User: How can a nanobody grip a surface where oily valines lie beside long, positively charged arginines? The target is a DUF3052 domain-containing protein from Thermaceae.

Target sequence: MLTIYPIDKIPLRYGSRALVLNAPAGYLESLQAAAQGVELPRRPTVSEASCDVVEVFVRSEAELRAALPAALAALKPGGQFWIAYPRRLDNEMHRDTAWNVVFKEGLRVVTVVVLDAEWQAIRFRPIGKGKPRAR

Starting nanobody: QVQLVESGGGLVQAGGSLRLSCTASGRTSSILEMAWFRQAPGKEREFLATVLWFLDSTYYMDSVKGRFTISRDKGKNTVYLQMDSLKPEDTAVYYCTATLEDDEDKDYWGQGTQVTVSS

Model: It has to cover nonpolar patches while leaving nearby charges with partners or water. The structures and outcomes discussed here are all computed predictions, not measurements. Numbering runs sequentially along each chain, without an antibody scheme.

User: The first round makes the substitution F54M in CDR2. What happens?

Model: The modelled interface improves greatly, and this becomes the working design. Neither side chain holds a steady target contact, so the effect seems indirect. The pose shifts: binder Thr50 moves from target Phe103 to Val109, while binder Tyr59 and Met61 settle against target Ile122 and Phe103, respectively.

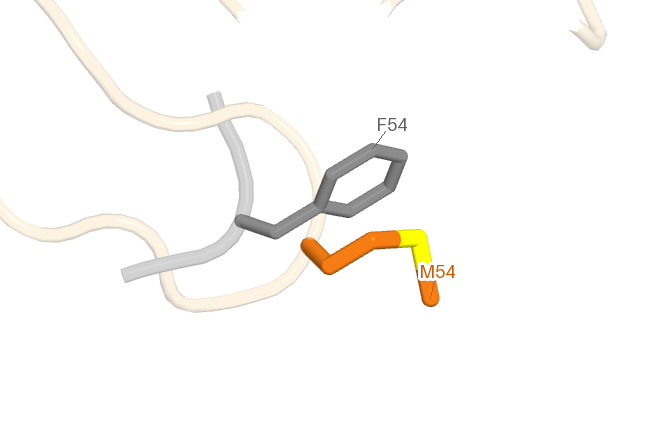
F54M, with the old side chain gray and the new one orange; target residues, blue in these close-ups, are too distant to appear. These views use one predicted model apiece and draw its polar contacts as dashes; the discussion ignores those that don't recur across predictions.

User: What about E33W in CDR1?

Model: The modelled interface deteriorates, so Glu33 stays. Its salt bridge to target Arg108 gives way to a tryptophan that only grazes target Val109, Val110 and Arg125. Binder Thr97 also loses Arg108. The bulky ring probably fits too poorly to repay those losses.

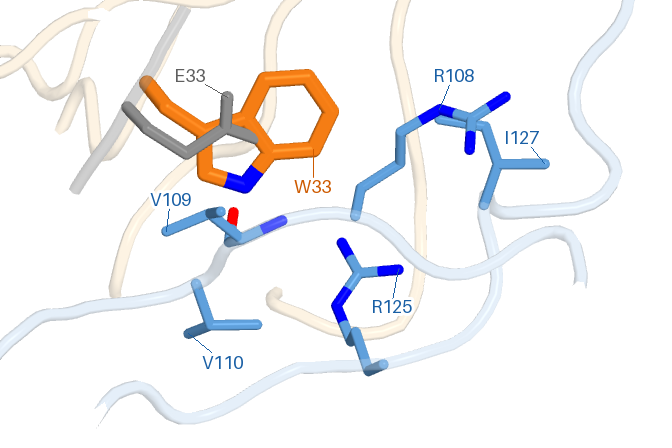
E33W beside target Arg108, Val109, Val110 and Arg125.

User: And L52M in CDR2?

Model: This makes the modelled interface deteriorate, and Leu52 is kept. Leucine lies against target Val109, Thr111 and Val112, whereas methionine reaches only Val109. A branched side chain seems to cover this stretch of strand better.

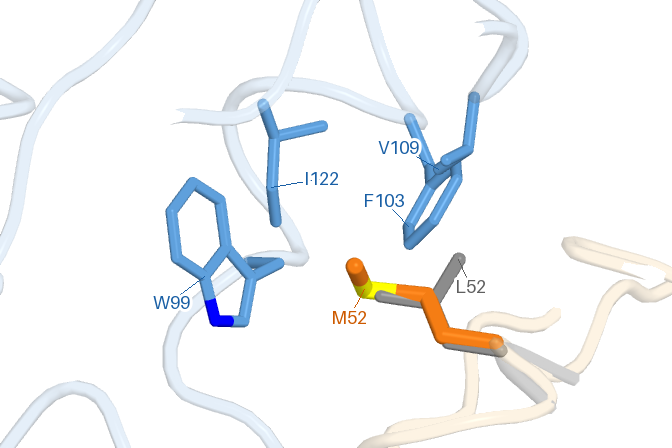
L52M, with the old binder laid onto the new pose, near target Trp99, Phe103, Val109 and Ile122.

User: How does T99I in CDR3 fare?

Model: The modelled interface improves, and Ile99 joins the working design. Threonine hydrogen-bonds to target Arg125; isoleucine instead rests on target Arg108 and Val110. Arginine's stalk is hydrocarbon, so it and the valine plausibly form one nonpolar seat. Binder Asp105 also gains a salt bridge to target Arg123.

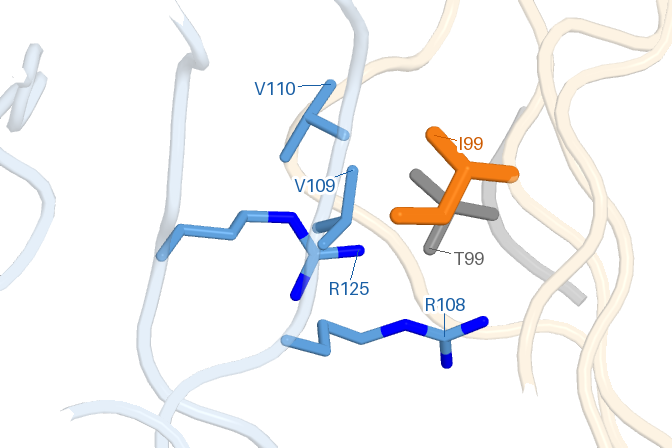
T99I among target Arg108, Val109, Val110 and Arg125.

User: What does D107T do in the same loop?

Model: The modelled interface deteriorates sharply, and the substitution is dropped. Asp107 forms salt bridges with target Arg108 and Arg125 and a hydrogen bond to the Gly128 backbone. With neutral threonine, no reliable pose emerges, suggesting that this aspartate anchors the complex.

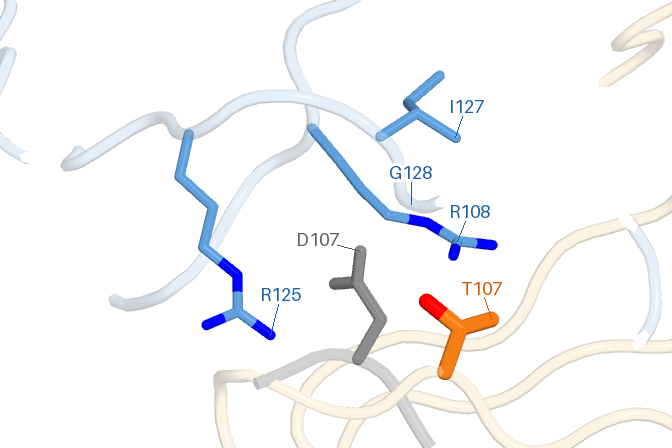
D107T near target Arg108, Arg125, Ile127 and Gly128.

User: And D102Y, also in CDR3?

Model: The modelled interface is essentially unchanged, so Asp102 remains. Neither residue engages the target steadily, and the small rearrangements elsewhere bring no net benefit.

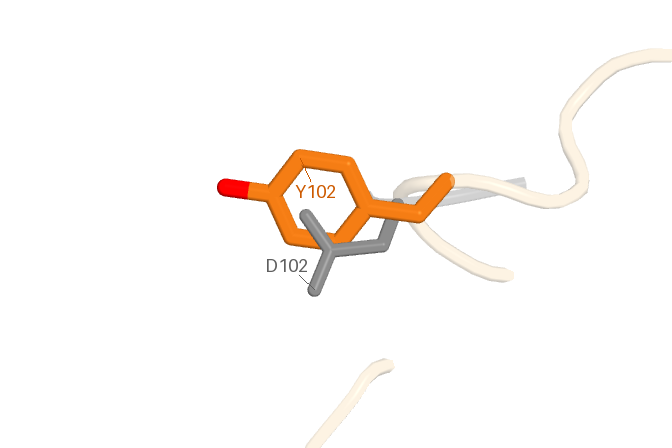
D102Y, with no target residue near enough to draw.

User: What follows from I99A?

Model: A large deterioration of the modelled interface, so Ile99 stays. Alanine merely brushes target Arg108 and no longer reaches Val110. Together with the threonine comparison, this suggests the position needs nonpolar bulk.

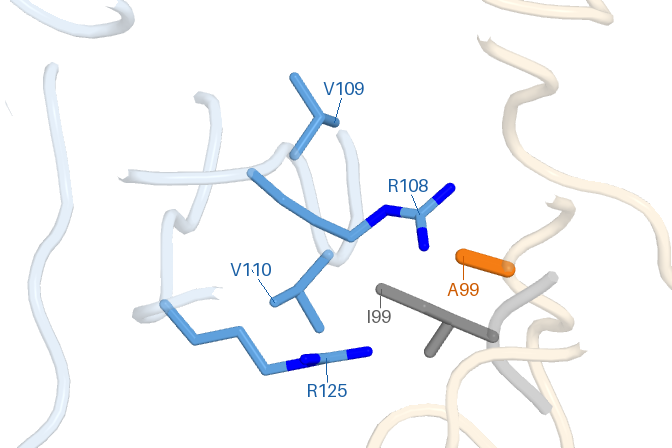
I99A beside target Arg108, Val109, Val110 and Arg125.

User: Suppose E33T in CDR1 comes with L100F, E101D and E104P in CDR3?

Model: The modelled interface improves, and all four enter the working design. Thr33 trades the salt bridge with target Arg108 for packing against Val109 and Val110. Pro104 gives up glutamate's contacts with target Val110 and Arg123 but keeps the backbone hydrogen bond to Arg125. Binder positions 100 and 101 have no lasting contacts before or after. No single substitution can take the credit, but those two salt bridges appear dispensable here.

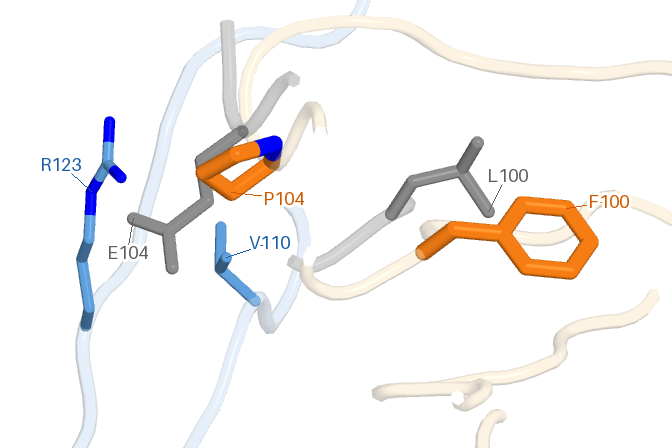
E104P and L100F, with target Val110 and Arg123.

User: What about D107E in CDR3?

Model: The modelled interface deteriorates severely, and Asp107 is retained. Glutamate still pairs with target Arg108 and Arg125, but binder Thr97 loses its packing on Arg108, and binder Trp109 leaves target Ile127. The extra methylene may displace these neighbours, so length seems to matter alongside charge.

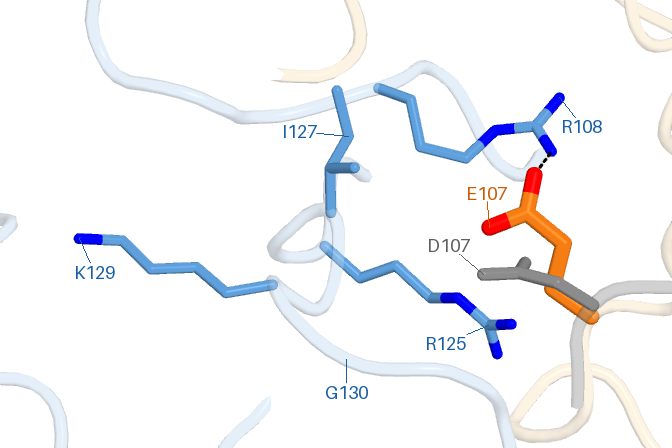
D107E near target Arg108, Arg125 and Ile127.

User: How do L32H, T33Q, L52Y and Y59V do together, across CDR1 and CDR2?

Model: They bring a steep deterioration of the modelled interface, and none is kept. The first three original residues cover the target strand from Val109 to Val112, while Tyr59 touches target Trp99, Phe103 and Ile122. No dependable pose remains, perhaps because so much packing changes at once; the blame cannot be apportioned.

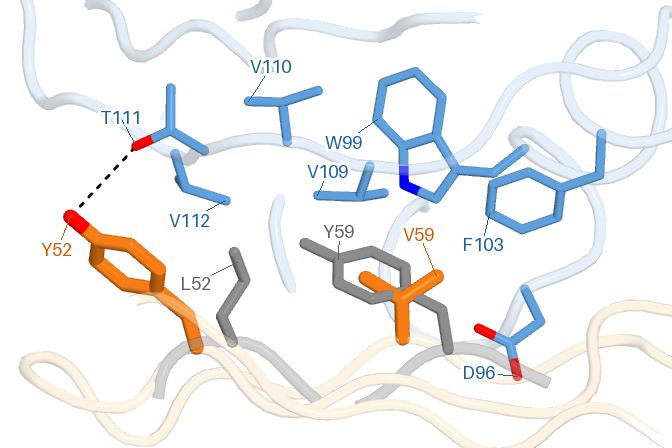
Y59V and L52Y, with target Trp99, Phe103 and Val109 through Val112.

User: And T33I and A35I in CDR1, with P104I and D105N in CDR3?

Model: The modelled interface deteriorates greatly, leaving the working design as it is. There is no trustworthy pose to inspect. Asparagine cannot reproduce Asp105's salt bridge to target Arg123, and the isoleucines might crowd the strand where binder Thr33, Ala35 and Pro104 meet it or its neighbour, but neither explanation is isolated.

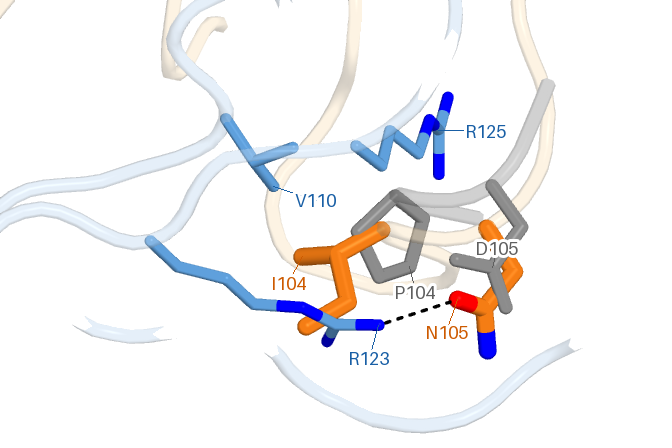
D105N and P104I near target Val110, Arg123 and Arg125.

User: What comes of W53I in CDR2?

Model: Here the modelled interface improves, and Ile53 is carried forward. Neither residue has a stable target contact, but binder Leu32 gains target Val110, binder Thr33 hydrogen-bonds to target Arg108, and binder Leu52 reaches target Ile122, which binder Tyr59 releases. Removing the large ring may let the loops settle differently.

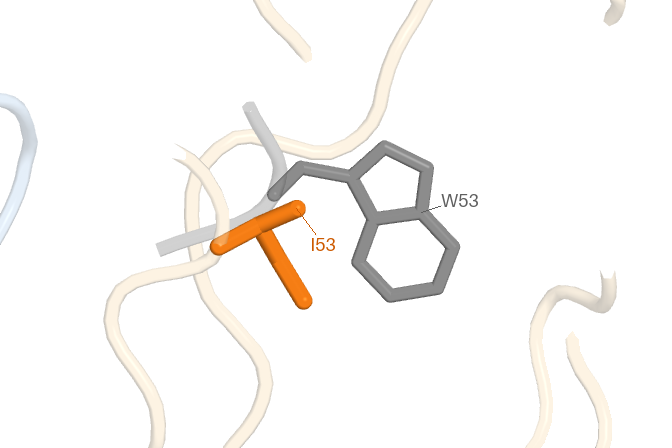
W53I, with no target residue close enough to show.

User: And K106Y in CDR3?

Model: The modelled interface holds about level, so Lys106 stays. Lysine hardly meets target Arg125, while tyrosine lies against target Lys129 and Gly130. However, binder Thr33 loses its hydrogen bonds to target Arg108 and the Val109 backbone, and the changes may cancel.

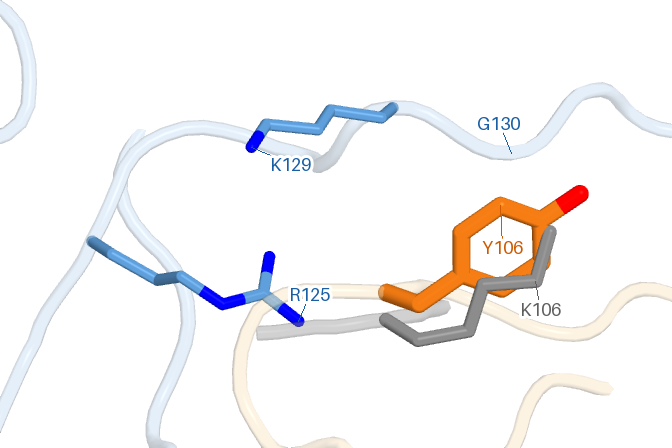
K106Y beside target Arg125, Lys129 and Gly130.

User: What does Y59V do alone?

Model: It causes the modelled interface to deteriorate, and Tyr59 is kept. Valine still touches the target's helical Trp99 and Phe103 but misses Asp96, and binder Met54 loses its hold on target Val112. The longer aromatic side chain seems to span this patch better.

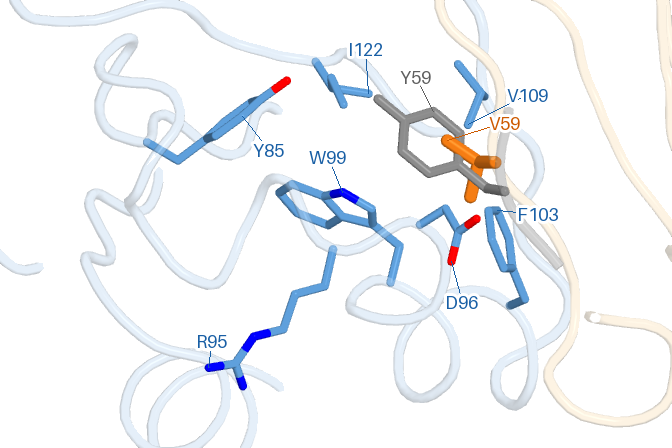
Y59V near target Asp96, Trp99, Phe103 and Ile122.

User: How about L32V, M54F, D101F and D102E, spread over all three CDRs?

Model: The modelled interface deteriorates markedly, and all four are discarded. Val32 only skims target Val110 and Thr111, where leucine packs, and Phe54 lacks methionine's contact with target Val112. Binder Thr33 also loses its hydrogen bonds. Positions 101 and 102 stay out of steady contact, though their share of the effect is unknown.

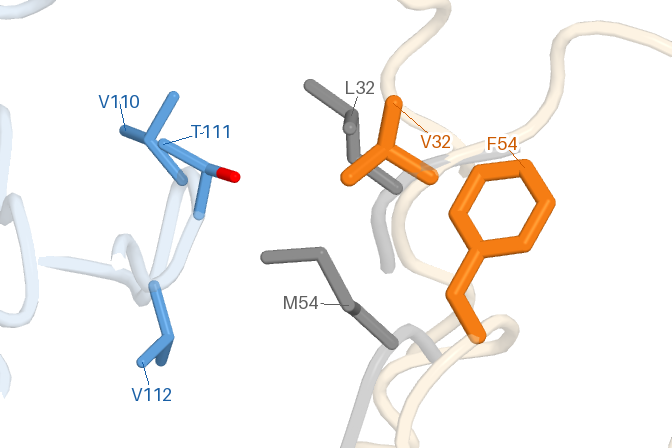
L32V and M54F, with target Val110, Thr111 and Val112.

User: What if A35Q, L55H, T97Q and D105W are combined?

Model: The deterioration of the modelled interface is large, with no credible pose, so none is adopted. Binder Ala35 and Thr97 sit by target Arg108, Leu55 covers target Val112, and Asp105 pairs with target Arg123. Crowding, added polarity or the missing charge could each contribute.

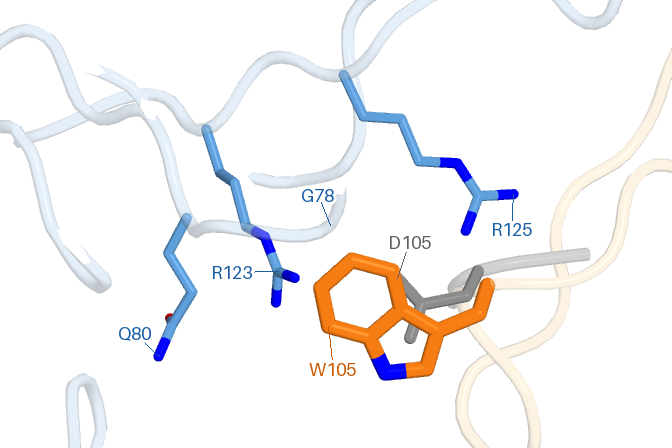
D105W near target Gly78, Gln80, Arg123 and Arg125.

User: And L32V by itself?

Model: The modelled interface deteriorates, though less than with the group containing it, and Leu32 stays. Valine keeps target Thr111 but loses Val110, while neighbouring binder Thr33 loses its hydrogen bonds to target Arg108 and Val109. Leucine's extra reach probably helps seat CDR1.

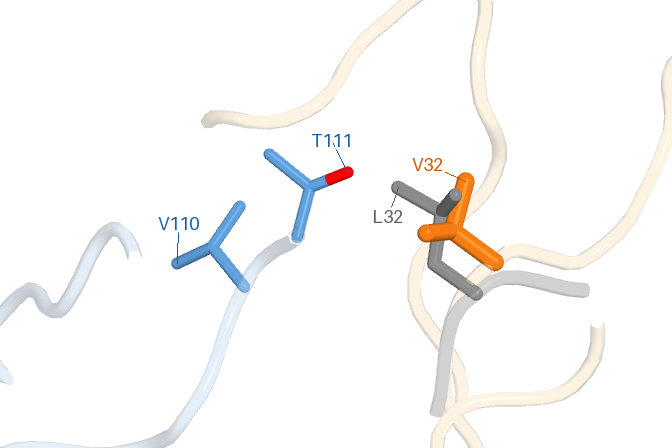
L32V beside target Val110 and Thr111.

User: What is the result of L55F in CDR2?

Model: The modelled interface deteriorates, so Leu55 remains. Both side chains touch target Val112, but with phenylalanine, binder Leu32 loses target Val110 and binder Leu52 loses target Ile122. Despite new contacts with target His94, the ring appears to unsettle the surrounding packing.

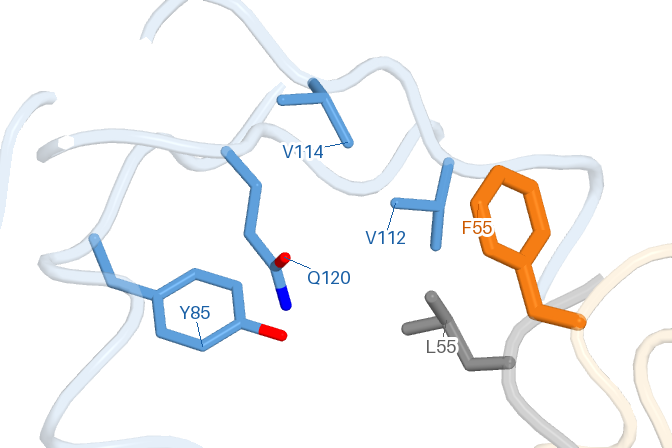
L55F near target Tyr85, Val112, Val114 and Gln120.

User: Which design comes out best overall?

Model: The working design carrying E33T, W53I, F54M, T99I, L100F, E101D and E104P. Its modelled interface is confidently predicted and greatly improved over the start.

Final sequence: QVQLVESGGGLVQAGGSLRLSCTASGRTSSILTMAWFRQAPGKEREFLATVLIMLDSTYYMDSVKGRFTISRDKGKNTVYLQMDSLKPEDTAVYYCTAIFDDDPDKDYWGQGTQVTVSS

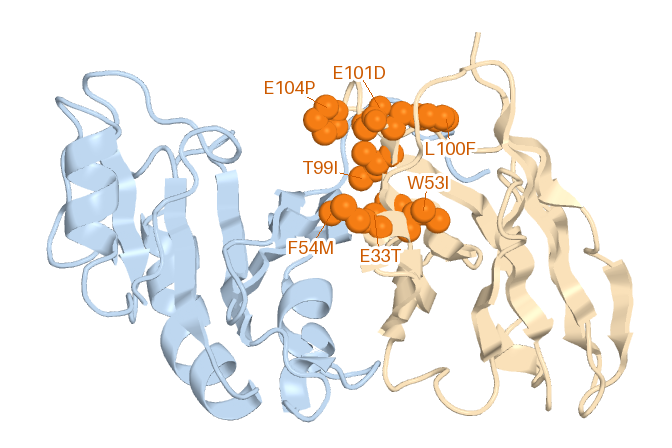
The final complex, with the target pale blue, the binder pale orange and side chains that differ from the start as orange spheres.

User: So what does this target want from a binder?

Model: The predictions favor well-fitted, mostly aliphatic cover for the target strand from Arg108 to Val112: binder leucines at 32, 52 and 55, methionine at 54 and isoleucine at 99. Thr33 adds packing and hydrogen bonds, although its benefit is never isolated. Binder Tyr59 suits the target's Trp99 and Phe103, while framework residues, including binder Phe37 and Trp109, cover target Ile127.

Among charges, they favor aspartate specifically at binder position 107, pairing with target Arg108 and Arg125. Binder Asp105 pairs with target Arg123, but is only ever replaced in groups.

They disfavor large rings at binder positions 33, 53, 54 and 55, smaller side chains in place of Leu32, Tyr59 or Ile99, and either neutralizing or lengthening Asp107.